The target is an SCP2 sterol-binding domain-containing protein from a Saprospiraceae bacterium, possibly just one domain of it. The site is a mostly helical surface rich in methionine, and the binder is an 89-residue minibinder.

Target sequence: MTVKEFLNNLPNRVEPEALAGKESLFHFEISGEDGGDYTVKIADNQIEVMDGLVGDAKCTVKAKSKNFLKVINGETKAMMAVMMGKVKISNLSEMMEFAKYLGF

Starting binder sequence: SLEEEKVTKVKQASPEFLDAILARSKSKEVKDIAAEMALSMGKAETLAQASDVVNKYISLVVEALKDERVKRLAERLGGSVKRLVKELE

Folding the sequences together gives this model.
């Protein structure tokens, strides 16, 4: 499973009702093999995923692809990855509010 | 390097403390303190920086929770960091 495949599947993993009244925008800057820049917008009861860094992010996530995938697949706890500097998050409060919708 | 190894030791010891904090409170204040500690520790590159993070967030959490187990874990973490700093000197 690639980072792109994971992120593009997020809209299919969340029920619209769970997103009611929630609004945010995330940038994912994933380096390394099968990485890339992605935008995840949460608005209008849906998640929209775009290639590239679109708009003004409330939170930016930076990681190497292998470290990102270890967190997503449960091999590494998200808090441990952040503490070790393997995943860099610009607004951790925003991430914590939206973590379950982003697969964390 | 010896300093990089000690910084890694501090970073590896901190998750148990944060897990204990989050196990004892679901308040937004405590969650925010834990998140800020994790972010600050992830940015730490020197032992002095890692020590400052530990000392700052130990104080904030002990004040916020007033829990004896958290206090004892905080004292253990703080003591370990003090020892590592002294070994580097």
């Amino acid at each position: 499973m690639t980072v792109k495949e994971f992120l593009n599947n997020l809209p299919n993993r969340v029920e619209p009702e769970a997103l009611a009244g929630k609004e945010s925008l995330f940038h994912f800057e994933i380096s390394g093999e099968d990485g890339g820049d992605y935008t995840v917008k949460i608005a209008d009861n849906q998640i929209e995923v775009m290639d590239g860094l679109v708009g003004d992010a409330k939170c930016t996530v930076k990681a190497k692809s292998k470290n990102f995938l270890k967190v997503i697949n449960g091999e590494t706890k998200a808090m441990m990855a952040v503490m070790m500097g393997k995943v860099k998050i610009s607004n951790l409060s925003e991430m914590m509010e939206f973590a379950k919708y982003l697969g964390f | 390097s010896l300093e990089e190894e000690k910084v890694t030791k501090v970073k590896q010891a901190s998750p148990e403390f944060l897990d204990a904090i989050l196990a004892r409170s679901k308040s937004k204040e405590v969650k925010d303190i834990a998140a800020e500690m994790a972010l600050s520790m992830g940015k730490a590159e020197t032992l002095a920086q890692a020590s400052d993070v530990v000392n700052k967030y130990i104080s904030l959490v002990v004040e916020a929770l007033k829990d004896e187990r958290v206090k004892r874990l905080a004292e253990r973490l703080g003591g370990s960091v003090k020892r590592l700093v002294k070994e580097l000197e």

On the binder's first helix, Lys11, Gln12, Ser14, Pro15 and Leu18 cover a patch formed by target Met79, Met80, Met83 and Met84, while binder Asp19 makes a salt bridge with target Lys77. On its second helix, Lys31, Ala35 and Met41 meet target Met96, Leu92 and Met83, respectively.

All structures and outcomes here are computed predictions, and none comes from an experiment. Each variant makes changes to the reference, which is the best binder so far, and is compared with it.

What happens when binder methionine 41 is changed to phenylalanine?

Prediction: Expected affinity stays about the same, and the starting design remains the reference. The ring lies against target Met83 as the methionine does, suggesting that either hydrophobic side chain can serve. Binder Ser14 loses its contact with that same target residue.

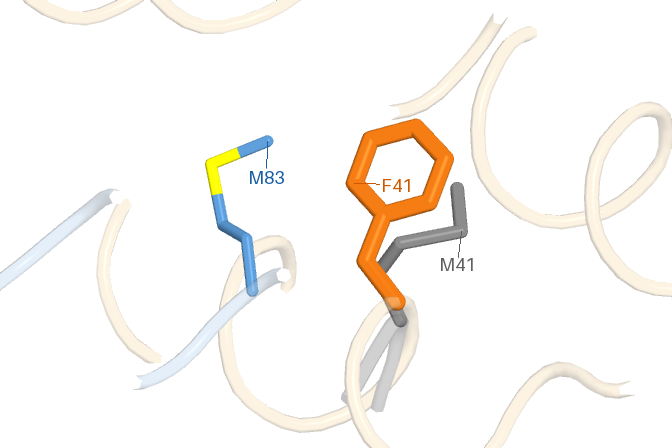
Methionine 41 (gray) to phenylalanine (orange), with target Met83 in blue. Dashes in these pictures mark polar contacts in a single prediction; only those that persist from model to model count as bonds in the text.

How does the binder respond to changing serine 14 to tryptophan?

Prediction: The change is predicted to weaken binding. Serine rests against target Met83, whereas the tryptophan variant cannot be placed reliably on the target. The large indole may not fit where serine sits.

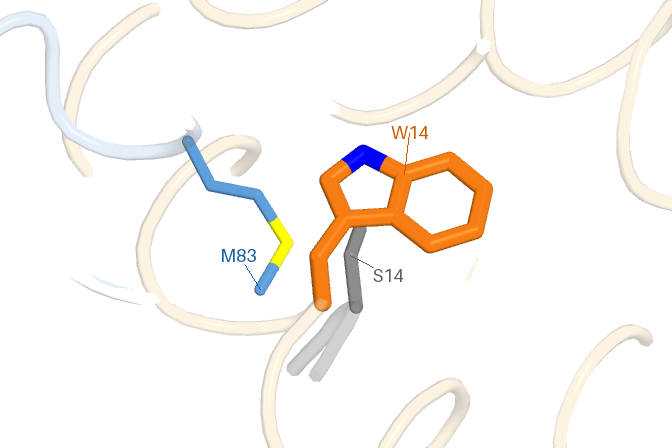
Serine 14 to tryptophan, with target Met83.

What follows from changing alanine 38 to glycine in the second helix?

Prediction: Predicted affinity decreases. Alanine only grazes target Met79, Val82, Met83 and Leu92, yet with glycine the binding arrangement becomes uncertain. Glycine removes a methyl group and tends to loosen helices, and either effect could matter.

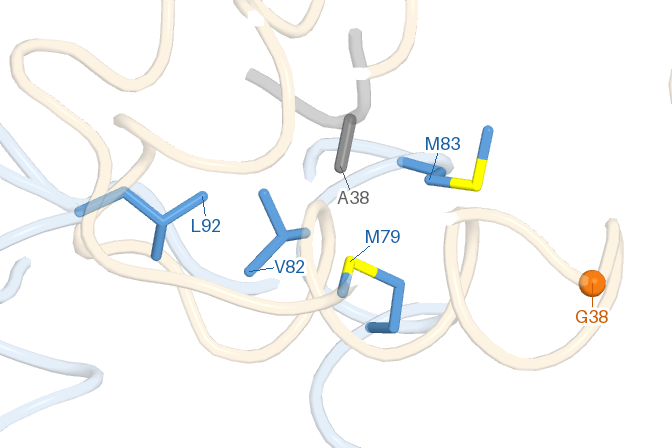
Alanine 38 to glycine, overlaid on the reference pose, with target Met79, Val82, Met83 and Leu92.

What is the effect of changing alanine 23 to glutamate in the first helix?

Prediction: This variant is expected to be a stronger binder and becomes the reference. Neither residue makes a lasting contact with the target, so the contacts do not explain the gain.

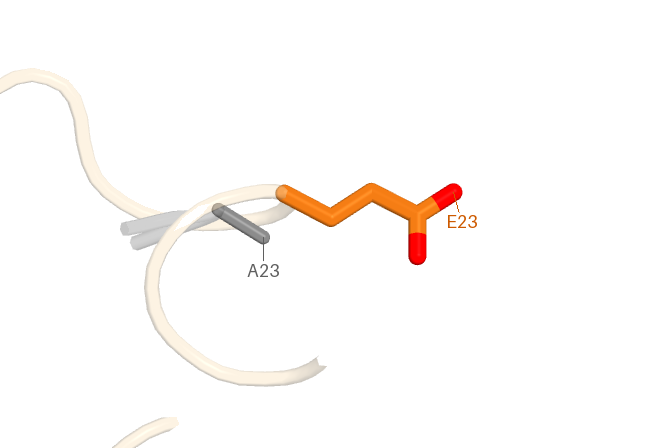
Alanine 23 to glutamate, with no target residue near enough to show.

With Glu23 now in the binder, what does changing alanine 38 to glycine do?

Prediction: Predicted affinity falls sharply. In this reference the alanine sits against target Met83, and the glycine variant again has no dependable placement. The repeated loss suggests that the methyl group matters for packing, helix stability or both.

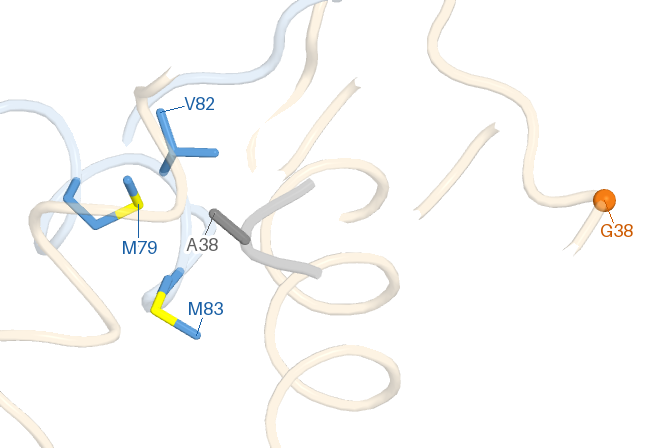
Alanine 38 to glycine, overlaid on the reference pose, with target Met79, Val82 and Met83.

How does changing serine 14 to valine compare with the reference?

Prediction: It is expected to reduce affinity greatly. Serine contacts target Met83, but no convincing complex emerges with valine. Since valine and tryptophan are both bulkier than serine, this position may need a small side chain more than a hydrophobic one.

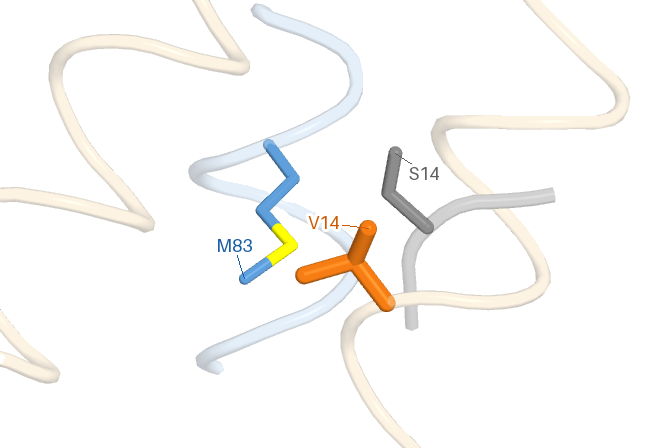
Serine 14 to valine, with target Met83.

What happens on changing glycine 42 to alanine in the second helix?

Prediction: The change is predicted to strengthen binding greatly, and it joins Glu23 in the reference. Glycine only brushes target Val82, Met83 and Gly85, while alanine settles against Met83. Binder Pro15 also gains contact with target Met79. The added methyl group plausibly fills a small gap and steadies the helix.

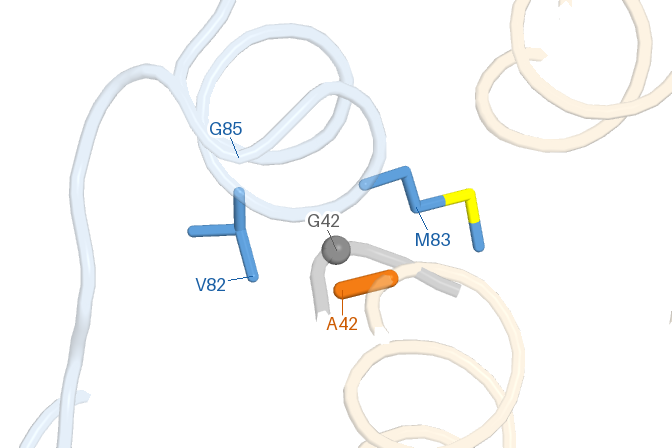
Glycine 42 to alanine, with target Val82, Met83 and Gly85.

What comes of changing proline 15 to alanine together with methionine 37 to phenylalanine?

Prediction: Predicted affinity is essentially unchanged, and neither change is kept. Alanine preserves proline's contacts with target Met79, Met80 and Met83, and position 37 has no persistent target contact either way. Binder Lys11 gains packing against target Met83 and a hydrogen bond to its backbone, while binder Gln12 shifts from target Met84 to Met80, all without evident net benefit.

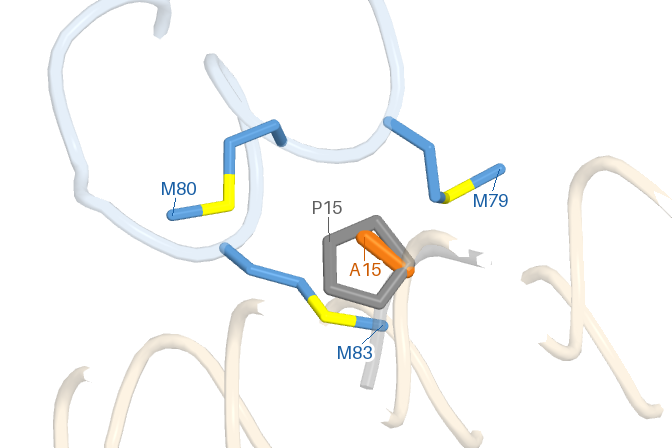
Proline 15 to alanine, with target Met79, Met80 and Met83.

How does a variant changing leucine 18 to phenylalanine and leucine 39 to alanine fare?

Prediction: It is expected to be a much weaker binder. Phenylalanine retains leucine's contacts with target Met79 and Met83, but Ala39 hardly reaches target Leu92, which Leu39 lies against. Lost hydrophobic packing or crowding by the ring could be responsible, and the pair does not separate them.

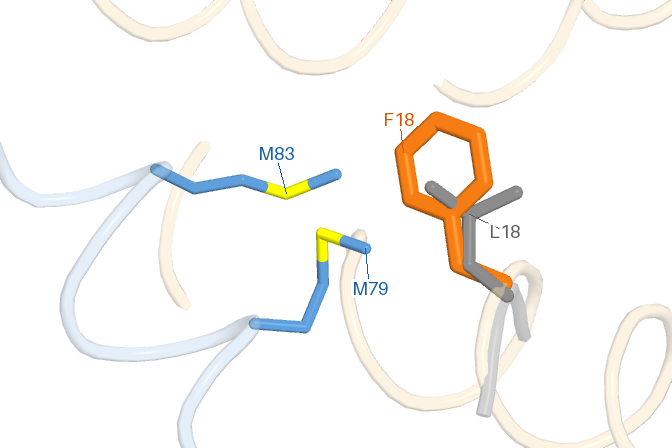
Leucine 18 to phenylalanine, with target Met79 and Met83.

What results from changing alanine 35 to leucine and alanine 42 to phenylalanine?

Prediction: The pair is predicted to weaken binding severely. In the reference, Ala35 meets target Leu92 and Ser93, and Ala42 meets target Met83. The variant has no trustworthy placement, perhaps because one or both larger side chains hold the second helix away from the target.

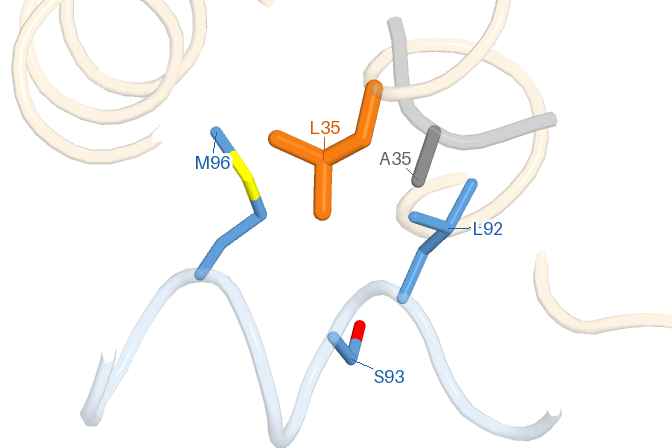
Alanine 35 to leucine, with target Leu92, Ser93 and Met96.

What about changing glutamine 12 to methionine and lysine 31 to methionine?

Prediction: Predicted affinity decreases substantially. Residue 12 moves from target Met84 to Met80, while residue 31 keeps target Met96 and adds Glu97. Removing a positive charge near that glutamate might be costly, but neither change is isolated and the contacts give no clear explanation.

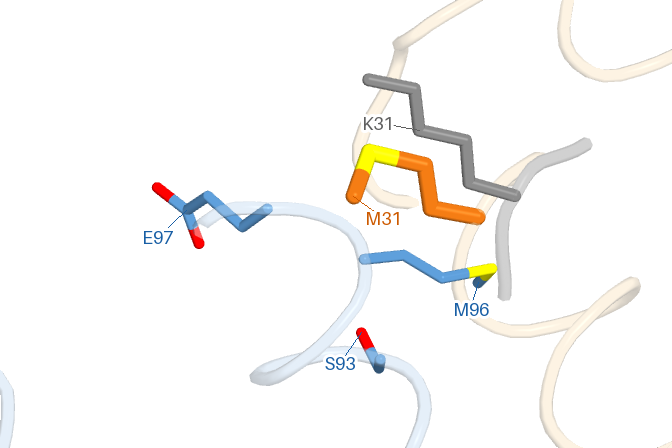
Lysine 31 to methionine, with target Ser93, Met96 and Glu97.

What is the result of changing leucine 18 to alanine and alanine 34 to leucine?

Prediction: The pair is expected to enhance affinity, and both changes enter the reference. Ala18 keeps leucine's contact with target Met79 but gives up Met83. Position 34 has no stable target contact before or after. A smaller residue at 18 and a larger one at 34 might let the helices settle more favorably, though neither change can be credited alone.

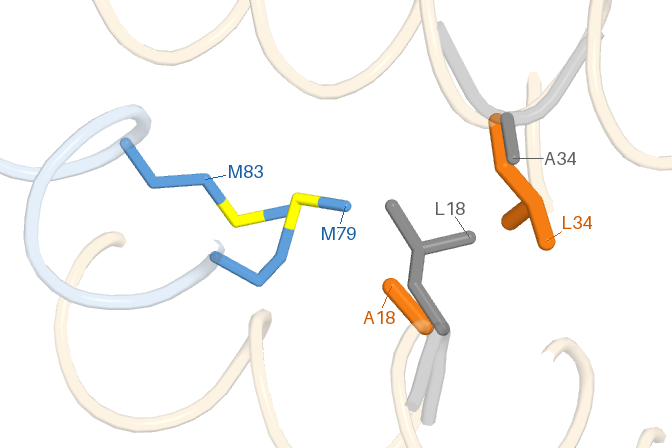
Leucine 18 to alanine and alanine 34 to leucine, with target Met79 and Met83.

From this reference, what does changing alanine 18 to phenylalanine do?

Prediction: The variant is expected to be a weaker binder. The ring extends alanine's contact with target Met79 to Met83 and Met96, and binder Thr8 and Gln12 gain contacts with target Met84 and Met80, respectively. Wider contact need not mean a better fit, and the ring may disturb the packing around it.

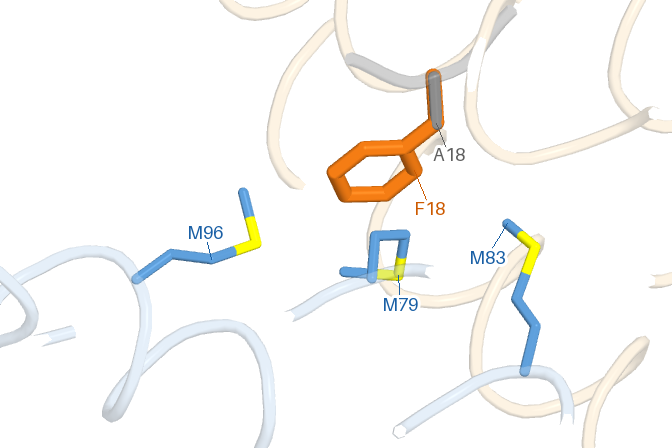
Alanine 18 to phenylalanine, with target Met79, Met83 and Met96.

How does the binder fare on changing leucine 39 to lysine and methionine 41 to aspartate?

Prediction: Predicted affinity drops steeply. The original residues lie against target Leu92 and Met83, respectively, and the variant finds no well-defined position on the target. Both changes put a charge at a hydrophobic contact, where shedding water is probably costly.

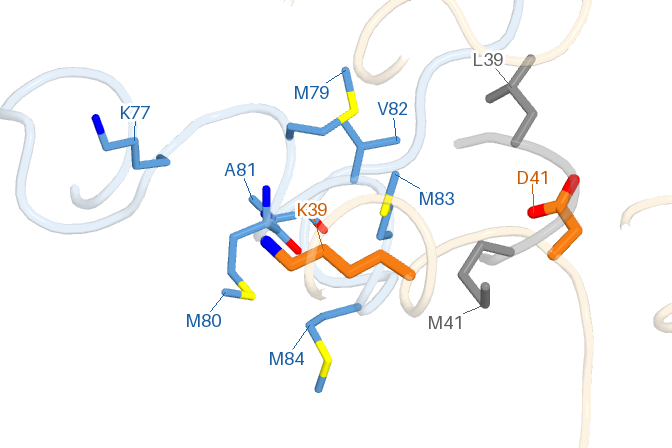
Leucine 39 to lysine and methionine 41 to aspartate, overlaid on the reference pose, with target residues including Met79, Met80, Met83 and Met84.

What follows from changing leucine 22 to proline in the first helix?

Prediction: This is predicted to weaken binding greatly. Leucine contacts target Met96, while the proline variant cannot be positioned with confidence. Proline shortens the hydrophobic reach and lacks the backbone hydrogen needed for helical hydrogen bonding, so it may distort the helix.

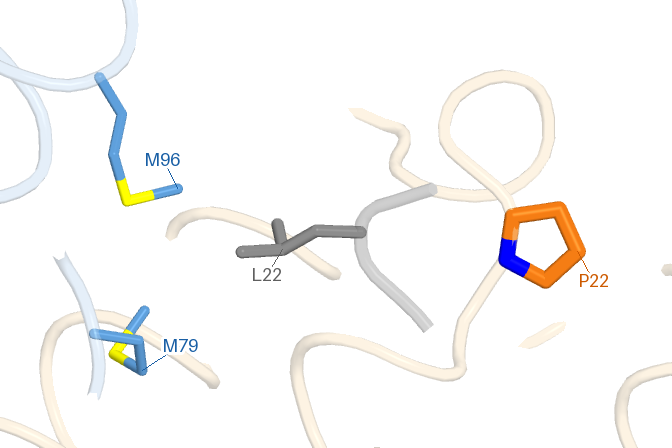
Leucine 22 to proline, overlaid on the reference pose, with target Met79 and Met96.

What happens when alanine 35 is changed to glutamate?

Prediction: The change is expected to reduce affinity sharply. Glutamate keeps alanine's contact with target Leu92 and adds Ser93 and Met96. However, binder Asp32 loses its hydrogen bond to target Ser93, and binder Gln12 and Ala38 lose target Met84 and Met79, respectively. A long, charged side chain in this close space appears to unsettle the wider interface.

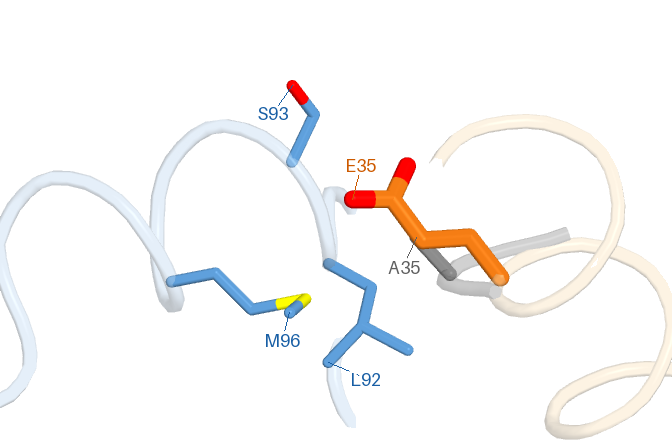
Alanine 35 to glutamate, with target Leu92, Ser93 and Met96.

How does changing threonine 8 to aspartate along with alanine 35 to asparagine compare?

Prediction: Predicted affinity decreases. On the first helix, Asp8 rests against target Met84, which threonine only skims. Asn35 keeps target Leu92 and adds a hydrogen bond to Ser93, and binder Gln12 gains target Met80. Partly burying polar groups may cost more than these contacts return, though either change could be responsible.

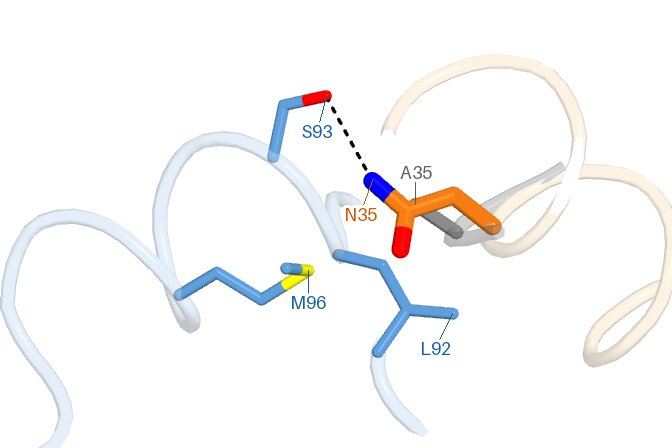
Alanine 35 to asparagine, with target Leu92, Ser93 and Met96.

What is the effect of changing glutamine 12 to isoleucine?

Prediction: This variant is expected to be a far weaker binder. Glutamine lies along target Met84, but isoleucine leaves the complex without a reliable arrangement. Methionine here is also part of a losing variant, so glutamine's polar tip or shape may matter.

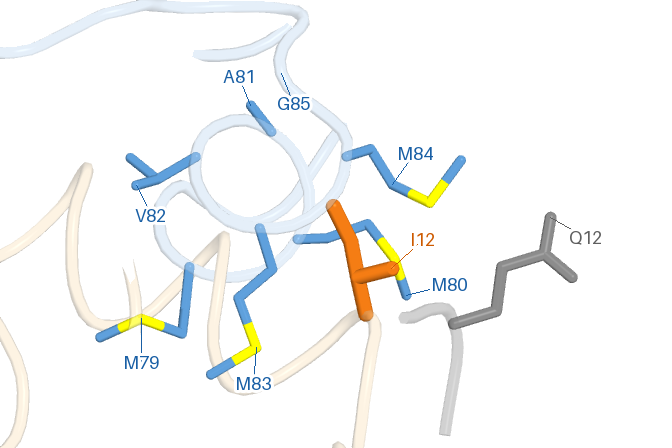
Glutamine 12 to isoleucine, overlaid on the reference pose, with target residues including Met80, Met83 and Met84.

The best design overall carries alanine 23 to glutamate, glycine 42 to alanine, leucine 18 to alanine and alanine 34 to leucine. It is predicted to bind much more strongly than the starting design, and its interface is modelled with confidence.

Final binder sequence: SLEEEKVTKVKQASPEFADAILERSKSKEVKDILAEMALSMAKAETLAQASDVVNKYISLVVEALKDERVKRLAERLGGSVKRLVKELE

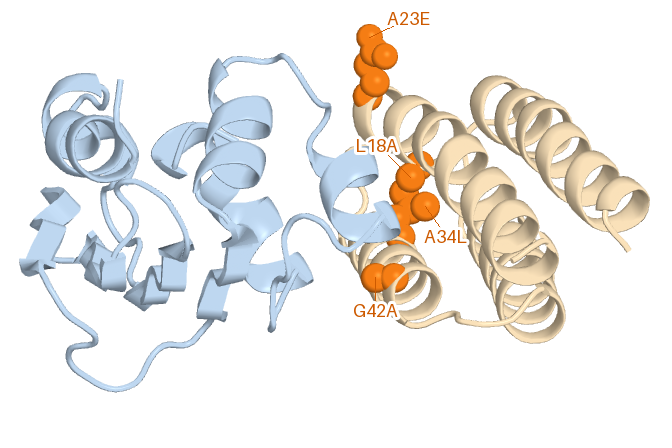
The final complex, with the target pale blue, the binder pale orange and side chains that differ from the start as orange spheres.

For this target, the predictions favor two helices lying close against its methionine-rich surface. Small or compact binder residues carry the center: Ser14, Pro15, Ala18, Ala38 and Ala42 cover target Met79, Met80 and Met83, and binder Ala35 meets target Leu92. Alanine is preferred to glycine at 38 and 42.

Longer binder side chains surround that center, with Lys11 and Gln12 on target Met84, Leu22 and Lys31 on target Met96, Leu39 on target Leu92, and methionine or phenylalanine at 41 on target Met83. Binder Asp32 adds a hydrogen bond to target Ser93. Binder Glu23 is favored without a steady target contact, as is Leu34 when paired with Ala18.

The predictions argue against extra bulk at binder positions 14, 18 and 35, proline at 22 and isoleucine at 12. Paired changes also cast doubt on a large ring at 42, methionine at 12 or 31, aspartate at 8, a shortened side chain at 39, and charge at 39 or 41. A close fit appears to matter more here than added contacts.